The binder in this post was modelled against a patch of a sugar phosphate nucleotidyltransferase from Gammaproteobacteria. At its center lay a short stretch of exposed tyrosine, tryptophan, leucine and isoleucine, interspersed with acidic residues. Strands carrying a histidine and phenylalanines bordered it, and a helix sat further out. Every structure and change in binding described here was computed, and none was checked by measurement.

The target sequence: MLTTVDFNSLLDFHTQNGSDATMCVREYNYQIPYGVITGEGNNITSMVEKPVHHFFVNAGIYVVNSYIAQSVIKGEHIDMPTLLEKHMQEKKRISMFPLHEYWLDIGRIEDFNRAQSDISTLGFRS

The starting design, an 87-residue minibinder: GFSPARKKKLDIIIKKLAILLLMQVKGYSKEEAERYFEENREKIMRLAESAIEDPNSPIAKSLLASAEKIKGKDPKLYKAIMKLFGQ

A model of the two together, with the target as the first chain:
Amino acid sequence: MLTTVDFNSLLDFHTQNGSDATMCVREYNYQIPYGVITGEGNNITSMVEKPVHHFFVNAGIYVVNSYIAQSVIKGEHIDMPTLLEKHMQEKKRISMFPLHEYWLDIGRIEDFNRAQSDISTLGFRS
Amino acid sequence: GFSPARKKKLDIIIKKLAILLLMQVKGYSKEEAERYFEENREKIMRLAESAIEDPNSPIAKSLLASAEKIKGKDPKLYKAIMKLFGQ
């Protein structure tokens, strides 16, 4: 069960952090398999080869305090990201809780780097 | 680069963080978490050093999120990690 060990940690984090709501997130890294060019008009101002971008993405697991759940109008259809965005506009504390630590998963990091290298090698042969 | 004394201090801090998270997230026993860290120590430490050298890197963002995750549970460890990033 991916979340059994995490629920106590998630609830402790939510409470200790003073959050109004907490969204579980996963880490996603994406390498663009090309040189990325930035310019002003036709003048190149920077070039980054195969940059890696890091994102925290919604994992679909939430802890919300009762007043967040109670703020939903009866009969209104609203998804959780939209509800939480409304509360962010009201300056509520909406926090993220990562389910996985990318920096610790050496096998995943190595597999990611290997797959990108294999794509580059195949492209050169073409 | 990192001086030998700074590398030793970093190793202690990163090991403590890694073991805590491996036990909580992957359900490792303490012995399993320690074995994983020892088996991957060089690679983990290289990533941690690169994170400190470039706080905007993907690895740095991942490591800082880990520190925030344990802030309430181990405030001393949190402060030690943030000090490594100059914060």
């Amino acid at each position: 069960m991916l979340t059994t060990v995490d629920f106590n940690s998630l609830l402790d984090f939510h409470t200790q952090n003073g959050s109004d709501a907490t969204m579980c997130v996963r880490e996603y890294n994406y390498q663009i398999p090309y040189g990325v060019i930035t310019g002003e008009g036709n003048n190149i101002t920077s070039m980054v080869e195969k940059p890696v971008h890091h994102f925290f993405v919604n994992a679909g697991i939430y802890v919300v305090n009762s007043y967040i759940a109670q703020s939903v109008i009866k009969g209104e259809h609203i998804d959780m990201p939209t509800l939480l965005e409304k509360h962010m506009q009201e300056k509520k504390r909406i926090s993220m809780f990562p389910l996985h630590e990318y920096w610790l998963d050496i096998g995943r990091i190595e597999d990611f780097n290997r797959a990108q290298s294999d794509i580059s090698t195949l492209g050169f042969r073409s | 680069g990192f001086s030998p004394a700074r590398k030793k201090k970093l190793d202690i801090i990163i090991k403590k963080l890694a073991i805590l998270l491996l036990m909580q997230v992957k359900g490792y026993s303490k012995e399993e978490a320690e074995r994983y860290f020892e088996e991957n120590r060089e690679k983990i430490m290289r990533l941690a050093e690169s994170a400190i050298e470039d706080p905007n890197s993907p690895i740095a963002k991942s490591l800082l999120a880990s520190a925030e995750k344990i802030k309430g549970k181990d405030p001393k460890l949190y402060k030690a990690i943030m000090k490594l990033f100059g914060q």

Three binder helices met this surface. Helix 1 lay against the target's E101, W103 and L104, and helix 2 reached its I106 and E110. Helix 3 crossed the target's W103 on the way from V52 and H54 to F97 and P98. At each step, a script substituted one or more binder residues in the best design so far.

Following L22→E + Y36→K + P58→L + G72→A, the binder was predicted to bind much more weakly, and it no longer had a reliable placement on the target. L22 had rested on the target's L104, Y36 had hydrogen-bonded to the backbone of its L104 and I106, and P58 had covered its V52 and H54. A charge beside an exposed leucine and the loss of a tyrosine hydroxyl were both plausible costs, but their effects could not be separated. The starting design stayed.

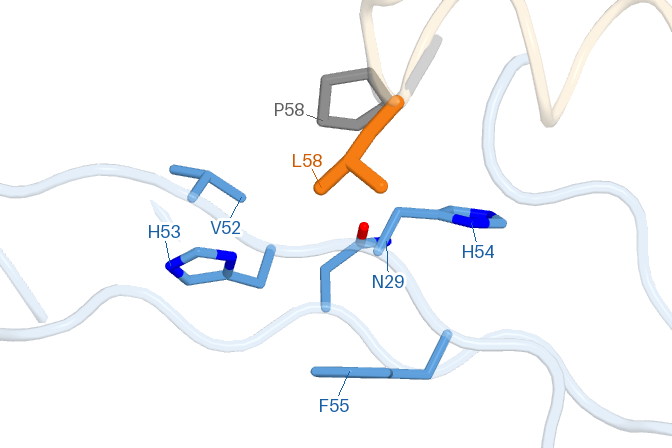
P58→L, overlaid on the earlier pose near the target's V52 and H54, with the old side chain gray, the new one orange and target residues blue. Here and below, any dashes link polar atoms that lie close in one sampled model; the text follows the consensus of the predictions, so the two can differ.

After K69→A, the binder was expected to hold on far more loosely than the starting design, with its position left uncertain. This helix 3 lysine had laid its carbon chain against the target's F97 and P98, hydrogen-bonded to the P98 backbone and formed a salt bridge with E101. Alanine has neither the reach nor the charge for those jobs.

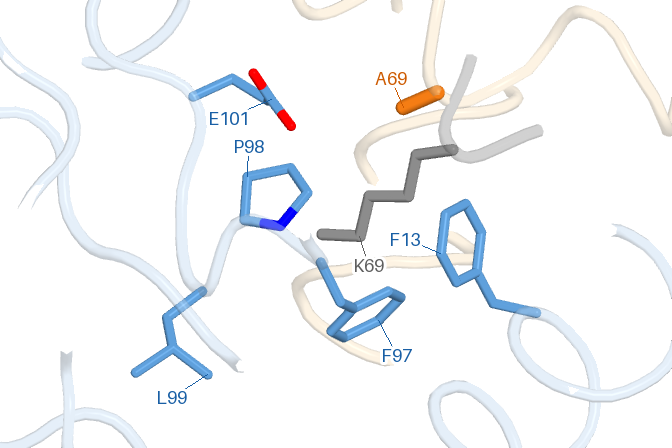
K69→A beside the target's F97, P98 and E101.

My guess from the modelling was that S62→A weakened binding greatly. No convincing complex emerged. In helix 3, S62 had hydrogen-bonded to the target's E27 and to the backbone of Y102 and W103. Alanine is essentially serine without its hydroxyl, so those bonds probably mattered a great deal. Polar groups are costly to bury without partners.

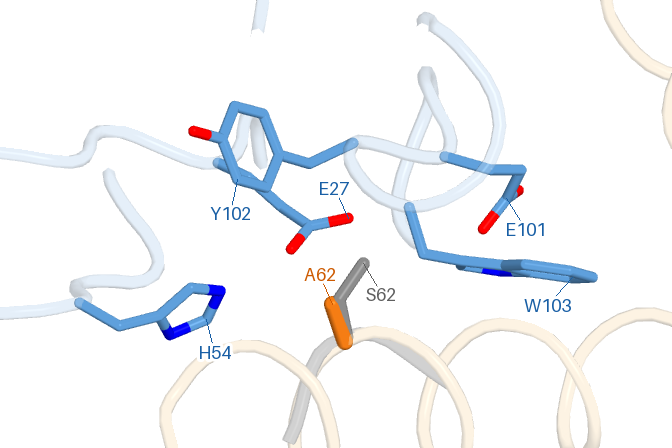
S62→A, overlaid on the earlier pose by the target's E27, Y102 and W103.

Following L63→R, predicted binding was much weaker, and the binder found no settled position. L63, next along helix 3, had leaned on the target's W103. Arginine can stack on tryptophan at an open surface, but here its long, charged side chain probably fitted poorly among the nonpolar residues surrounding the ring.

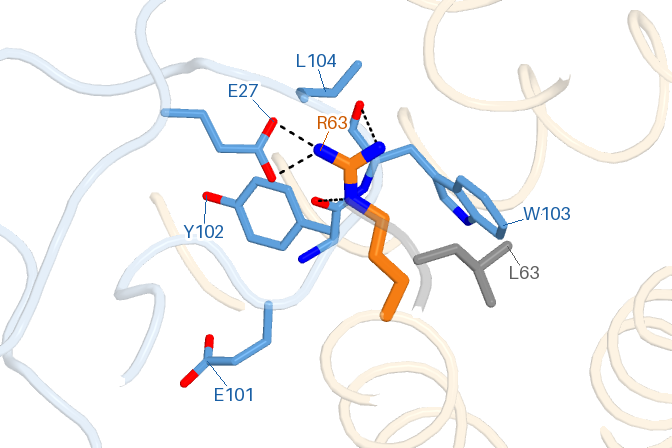
L63→R near the target's Y102, W103 and L104.

After K26→R, the modelled hold was far looser, and the arrangement of the complex became doubtful. K26 in helix 1 had formed a salt bridge with the target's D105. Arginine keeps the positive charge and could in principle do the same, so the contacts did not explain so large a loss.

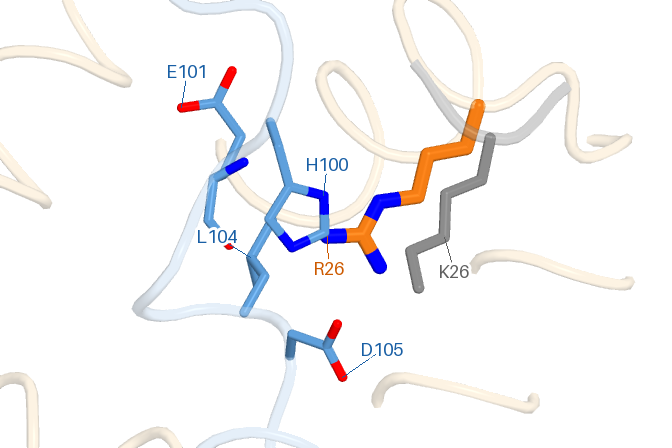
K26→R, overlaid on the earlier pose near the target's L104 and D105.

K69→L, by the computed estimate, weakened binding sharply and left no trustworthy pose. Leucine could offer more nonpolar surface to the target's F97 and P98 than alanine had, yet it could not bond to the P98 backbone or pair with E101. Together, the two substitutions suggested that the lysine's charged tip was important. The starting design was still the best design so far.

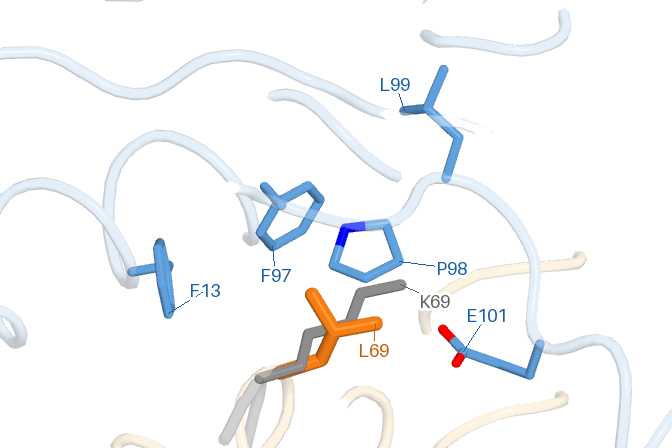
K69→L, overlaid on the earlier pose beside the target's F97, P98 and E101.

Following G72→L, the binder was predicted to bind more strongly. The helix 3 glycine had only grazed the target's Q16, whereas leucine reached both Q16 and N17. The gain may have come from filling space at the edge of the interface, and leucine also favors a helix more than glycine does. This became the best design so far.

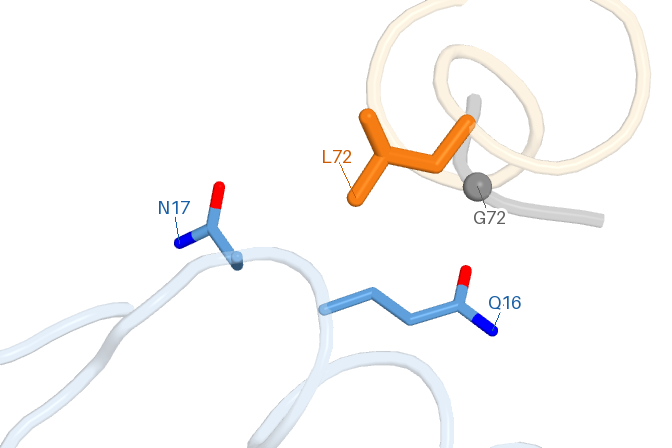
G72→L next to the target's Q16 and N17.

After L63→I, the binder was expected to hold on about as tightly as the best design so far. Isoleucine still rested against the target's W103, as suits a nonpolar residue of the same size. Elsewhere, binder I44 lost contact with the target's L104, and binder S66 lost its hydrogen bond to E101, at no apparent net cost. The substitution was not kept.

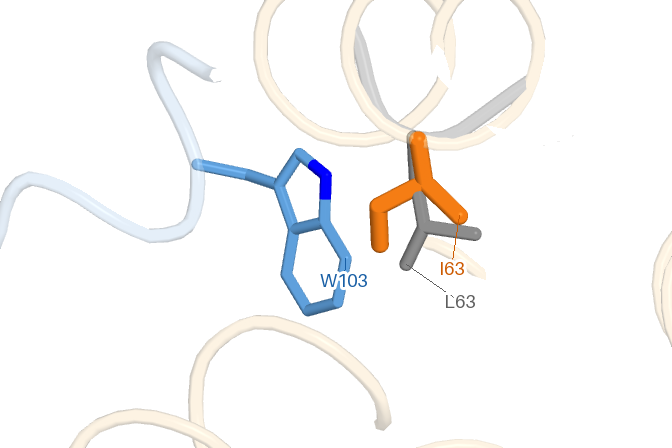
L63→I against the target's W103.

My reading of the prediction was that Q24→M left binding roughly unchanged. In the best design so far, Q24 of helix 1 had touched and hydrogen-bonded to the target's S9. Methionine merely brushed that serine, while binder L21 picked up a contact with the target's W103. Either the hydrogen bond was worth little or the new packing offset its loss. Q24 stayed.

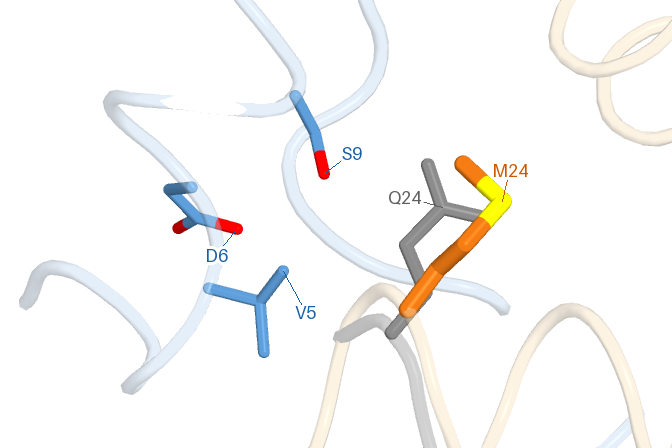
Q24→M near the target's V5, D6 and S9.

Following L17→K + L21→I + P58→A + I59→Q, computed binding was much weaker, and the binder could not be placed with confidence. Binder L17 and I59 had both contacted the target's W103, so the set put a charge and an amide beside that ring. It also reshaped the contact with the target's E101 and L104, and trimmed the one with V52, H54 and L122. I suspected the added polarity, though no substitution was isolated.

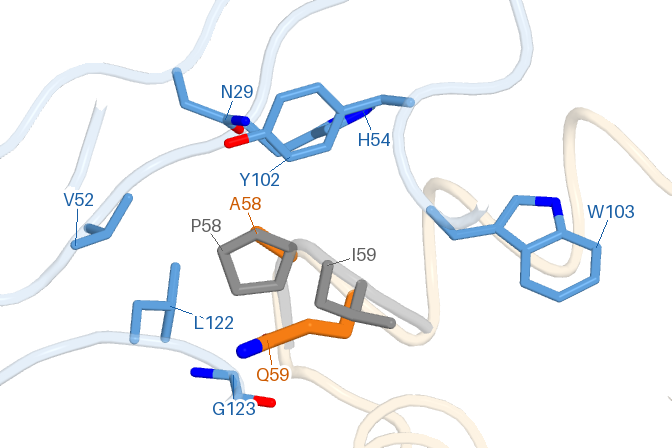
I59→Q and P58→A, overlaid on the earlier pose by the target's V52, H54, Y102 and W103.

After A18→F + L22→I + K43→R + S66→N, the predicted grip was far looser, with no dependable binding geometry. A18 and L22 had met the target's L104, K43 had paired with its E110, and S66 had hydrogen-bonded to its E101 and W103. Enlarging the small residues at 18 and 66 may have crowded the interface, but the other changes could also have contributed.

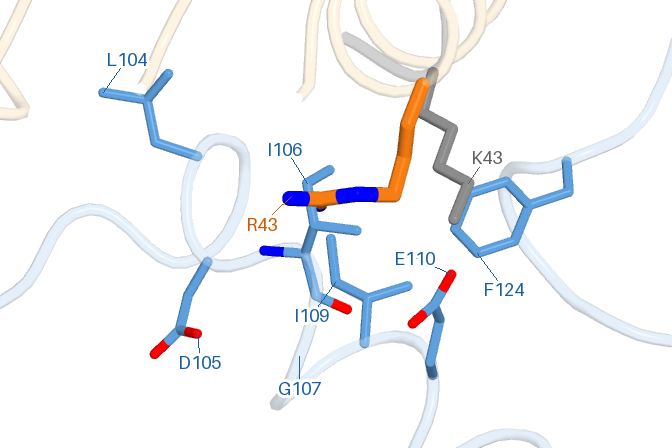
K43→R, overlaid on the earlier pose near the target's I106, E110 and F124.

The modelling suggested that L21→F + L22→F + I59→M + L63→A weakened binding severely, leaving the pose unresolved. The original residues had lined the target's stretch from E101 to L104. All the replacements were nonpolar too, which pointed to shape: the new rings might have jammed against L104, or alanine might have left a gap over W103.

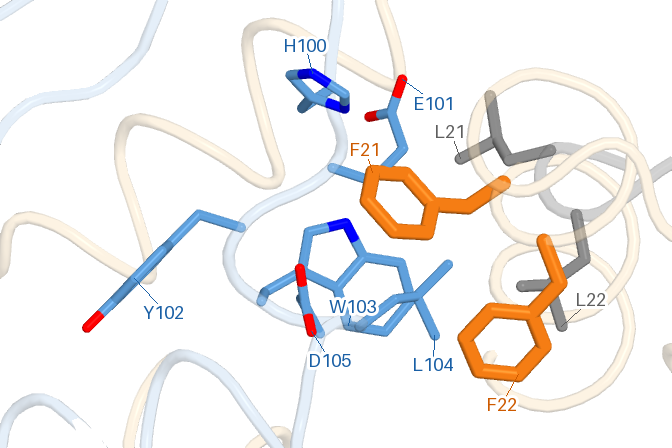
L21→F and L22→F, overlaid on the earlier pose along the target's E101, W103 and L104.

Following A18→G, the binder was predicted to bind much more weakly. Alanine's methyl group in helix 1 had sat against the target's L104, and glycine made only glancing contact with L104 and W103. The I44 contact and S66 hydrogen bond lost with L63→I disappeared here too, but that earlier loss had been tolerated. The missing methyl, or a more flexible helix, was the likelier cause.

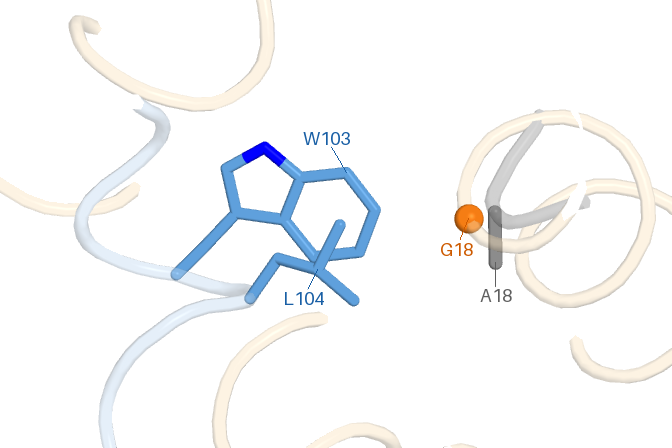
A18→G facing the target's W103 and L104.

After K26→Y, the binder was expected to hold on far more loosely, and where it sat became unclear. In the best design so far, K26 had only skimmed the target's D105, so a broken salt bridge was a poor explanation. Both arginine and tyrosine have broader ends than lysine, which hinted at a shape constraint, though the contacts did not establish one.

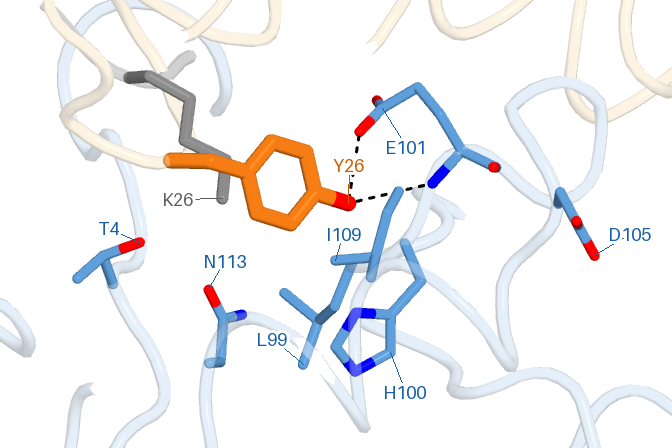
K26→Y near the target's H100, E101 and D105.

My guess from the computed result was that S66→H weakened binding greatly. The models gave no firm placement. Serine had tucked against the target's W103 from helix 3, hydrogen-bonding to it and to E101. Histidine can also form hydrogen bonds, but its ring was probably too large for that spot. The design carrying L72 remained the best so far.

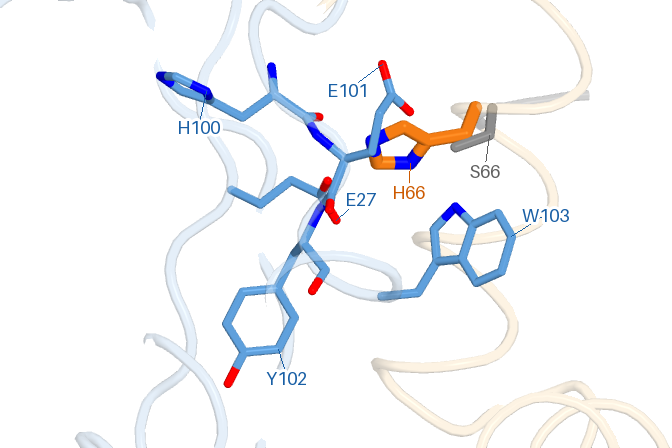
S66→H, overlaid on the earlier pose by the target's E101 and W103.

Following L21→N + V25→N + L63→I + L72→G, the binder was predicted to bind more strongly. In helix 1, N21 kept leucine's contact with the target's E101 but gave up L104, and N25 hydrogen-bonded to E101 where valine had only pressed against it. I63 stayed on the target's W103, while G72 withdrew to a faint contact with Q16. Binder I44 again lost the target's L104, and S66 its bond to E101.

Amides suit the surroundings of a carboxylate better than hydrocarbon side chains do. Since L63→I had been neutral and L72→G undid an earlier gain, the asparagines were the likely source of the improvement, though neither was tested alone. All four changes were carried forward.

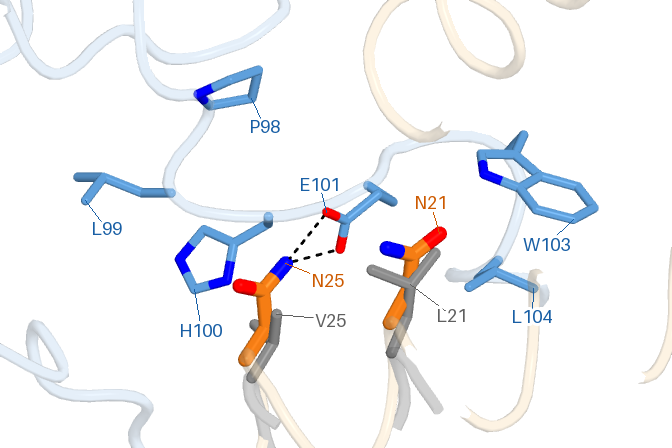
V25→N and L21→N near the target's E101, W103 and L104.

After I63→L, the predicted hold was about as tight as that of the best design so far. Leucine covered the target's W103 as isoleucine had, and binder I44 regained contact with the target's L104 while binder L22 lost it. The two side chains again looked interchangeable, strengthening the case for the asparagine pair. I63 was retained.

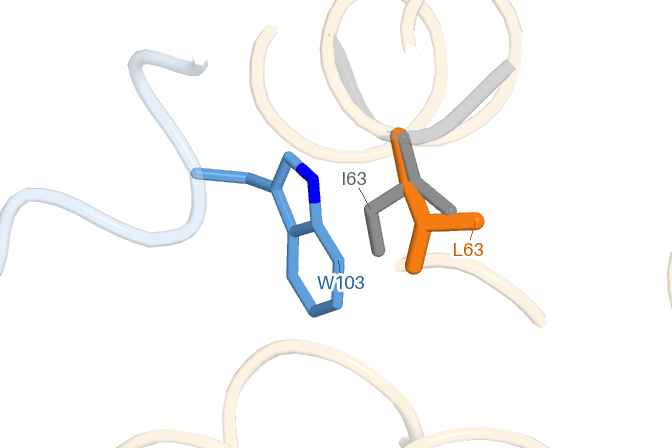
I63→L against the target's W103.

K61→F, according to the prediction, weakened binding by a wide margin and left the complex ill-defined. K61 in helix 3 had lain against the target's H54. An aromatic ring might seem a good partner for histidine, but perhaps the site needed lysine's flexibility or charge. That contact alone did not account for the drop.

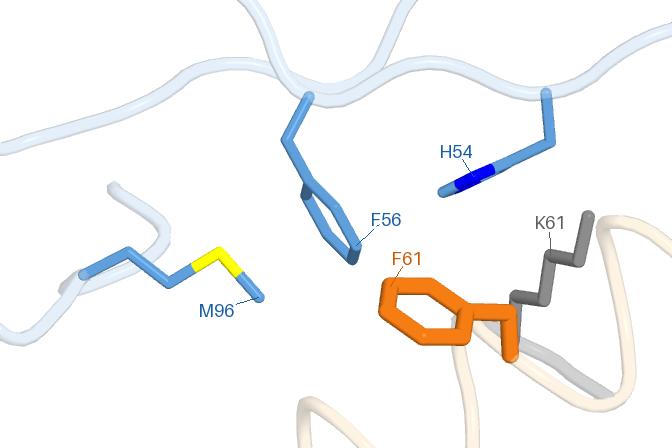
K61→F, overlaid on the earlier pose near the target's H54 and F56.

Following P58→L + I59→L + I63→F + G72→A, modelled binding was much weaker, with no credible docking position. P58 had covered the target's V52 and H54, I59 its Y102, and I63 its W103, while G72 had hardly reached Q16. Phenylalanine may have crowded the tryptophan, or removing proline may have altered the start of helix 3. The individual effects were unknown, and the set was dropped.

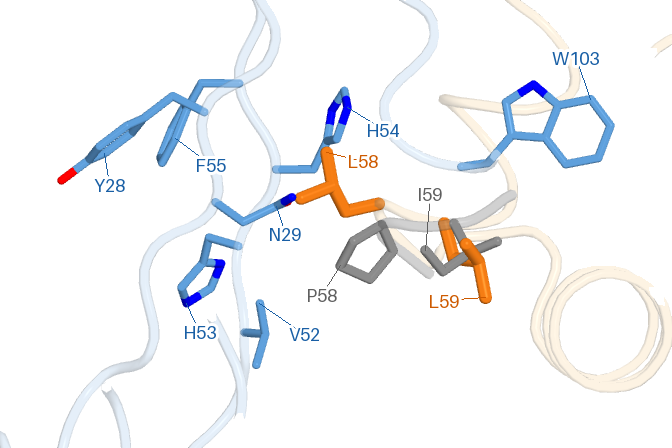
P58→L and I59→L, overlaid on the earlier pose near the target's V52, H54 and W103.

The best design overall was the one produced by L21→N + V25→N + L63→I + L72→G. With glycine restored at 72, it differed from the start only by L21→N + V25→N + L63→I. It was predicted to bind far more strongly than the starting design, and its interface was modelled with confidence.

The final sequence: GFSPARKKKLDIIIKKLAILNLMQNKGYSKEEAERYFEENREKIMRLAESAIEDPNSPIAKSILASAEKIKGKDPKLYKAIMKLFGQ

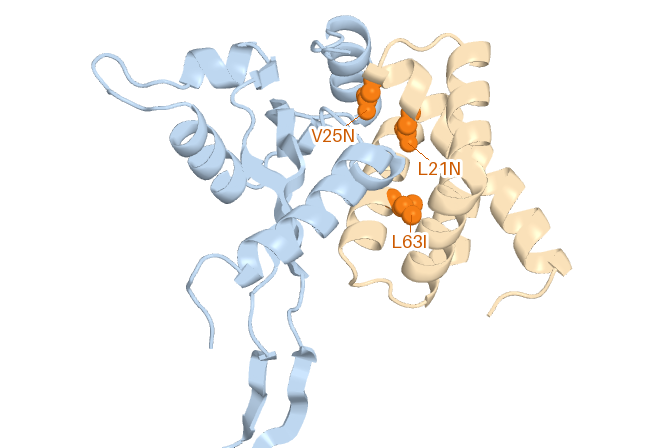
The whole final complex, with the target pale blue, the binder pale orange and the side chains that differ from the start as orange spheres.

For this target, the predictions favored a close-fitting nonpolar cover over W103, L104 and I106, supplied by binder I14, L17, A18, L22, I44 and either leucine or isoleucine at 63. Around it they favored well-placed polar groups: S62 for the target's E27 and nearby backbone, S66 for its W103, K69 for its P98 backbone and E101, and asparagines at 21 and 25, as a pair, beside E101. Binder Y36 and K43 kept their bonds to the target's backbone and E110, though neither was tested alone. Position 24 tolerated methionine, and leucine at 72 helped in the starting design but was absent from the best one.

The predictions argued against arginine at 63, glycine at 18, removing the hydroxyl at 62 or the charge at 69, and bulkier side chains at 26, 61 and 66. Above all, they favored binders that fitted snugly around the target's W103 and L104 while offering polar partners to its E101 and exposed backbone.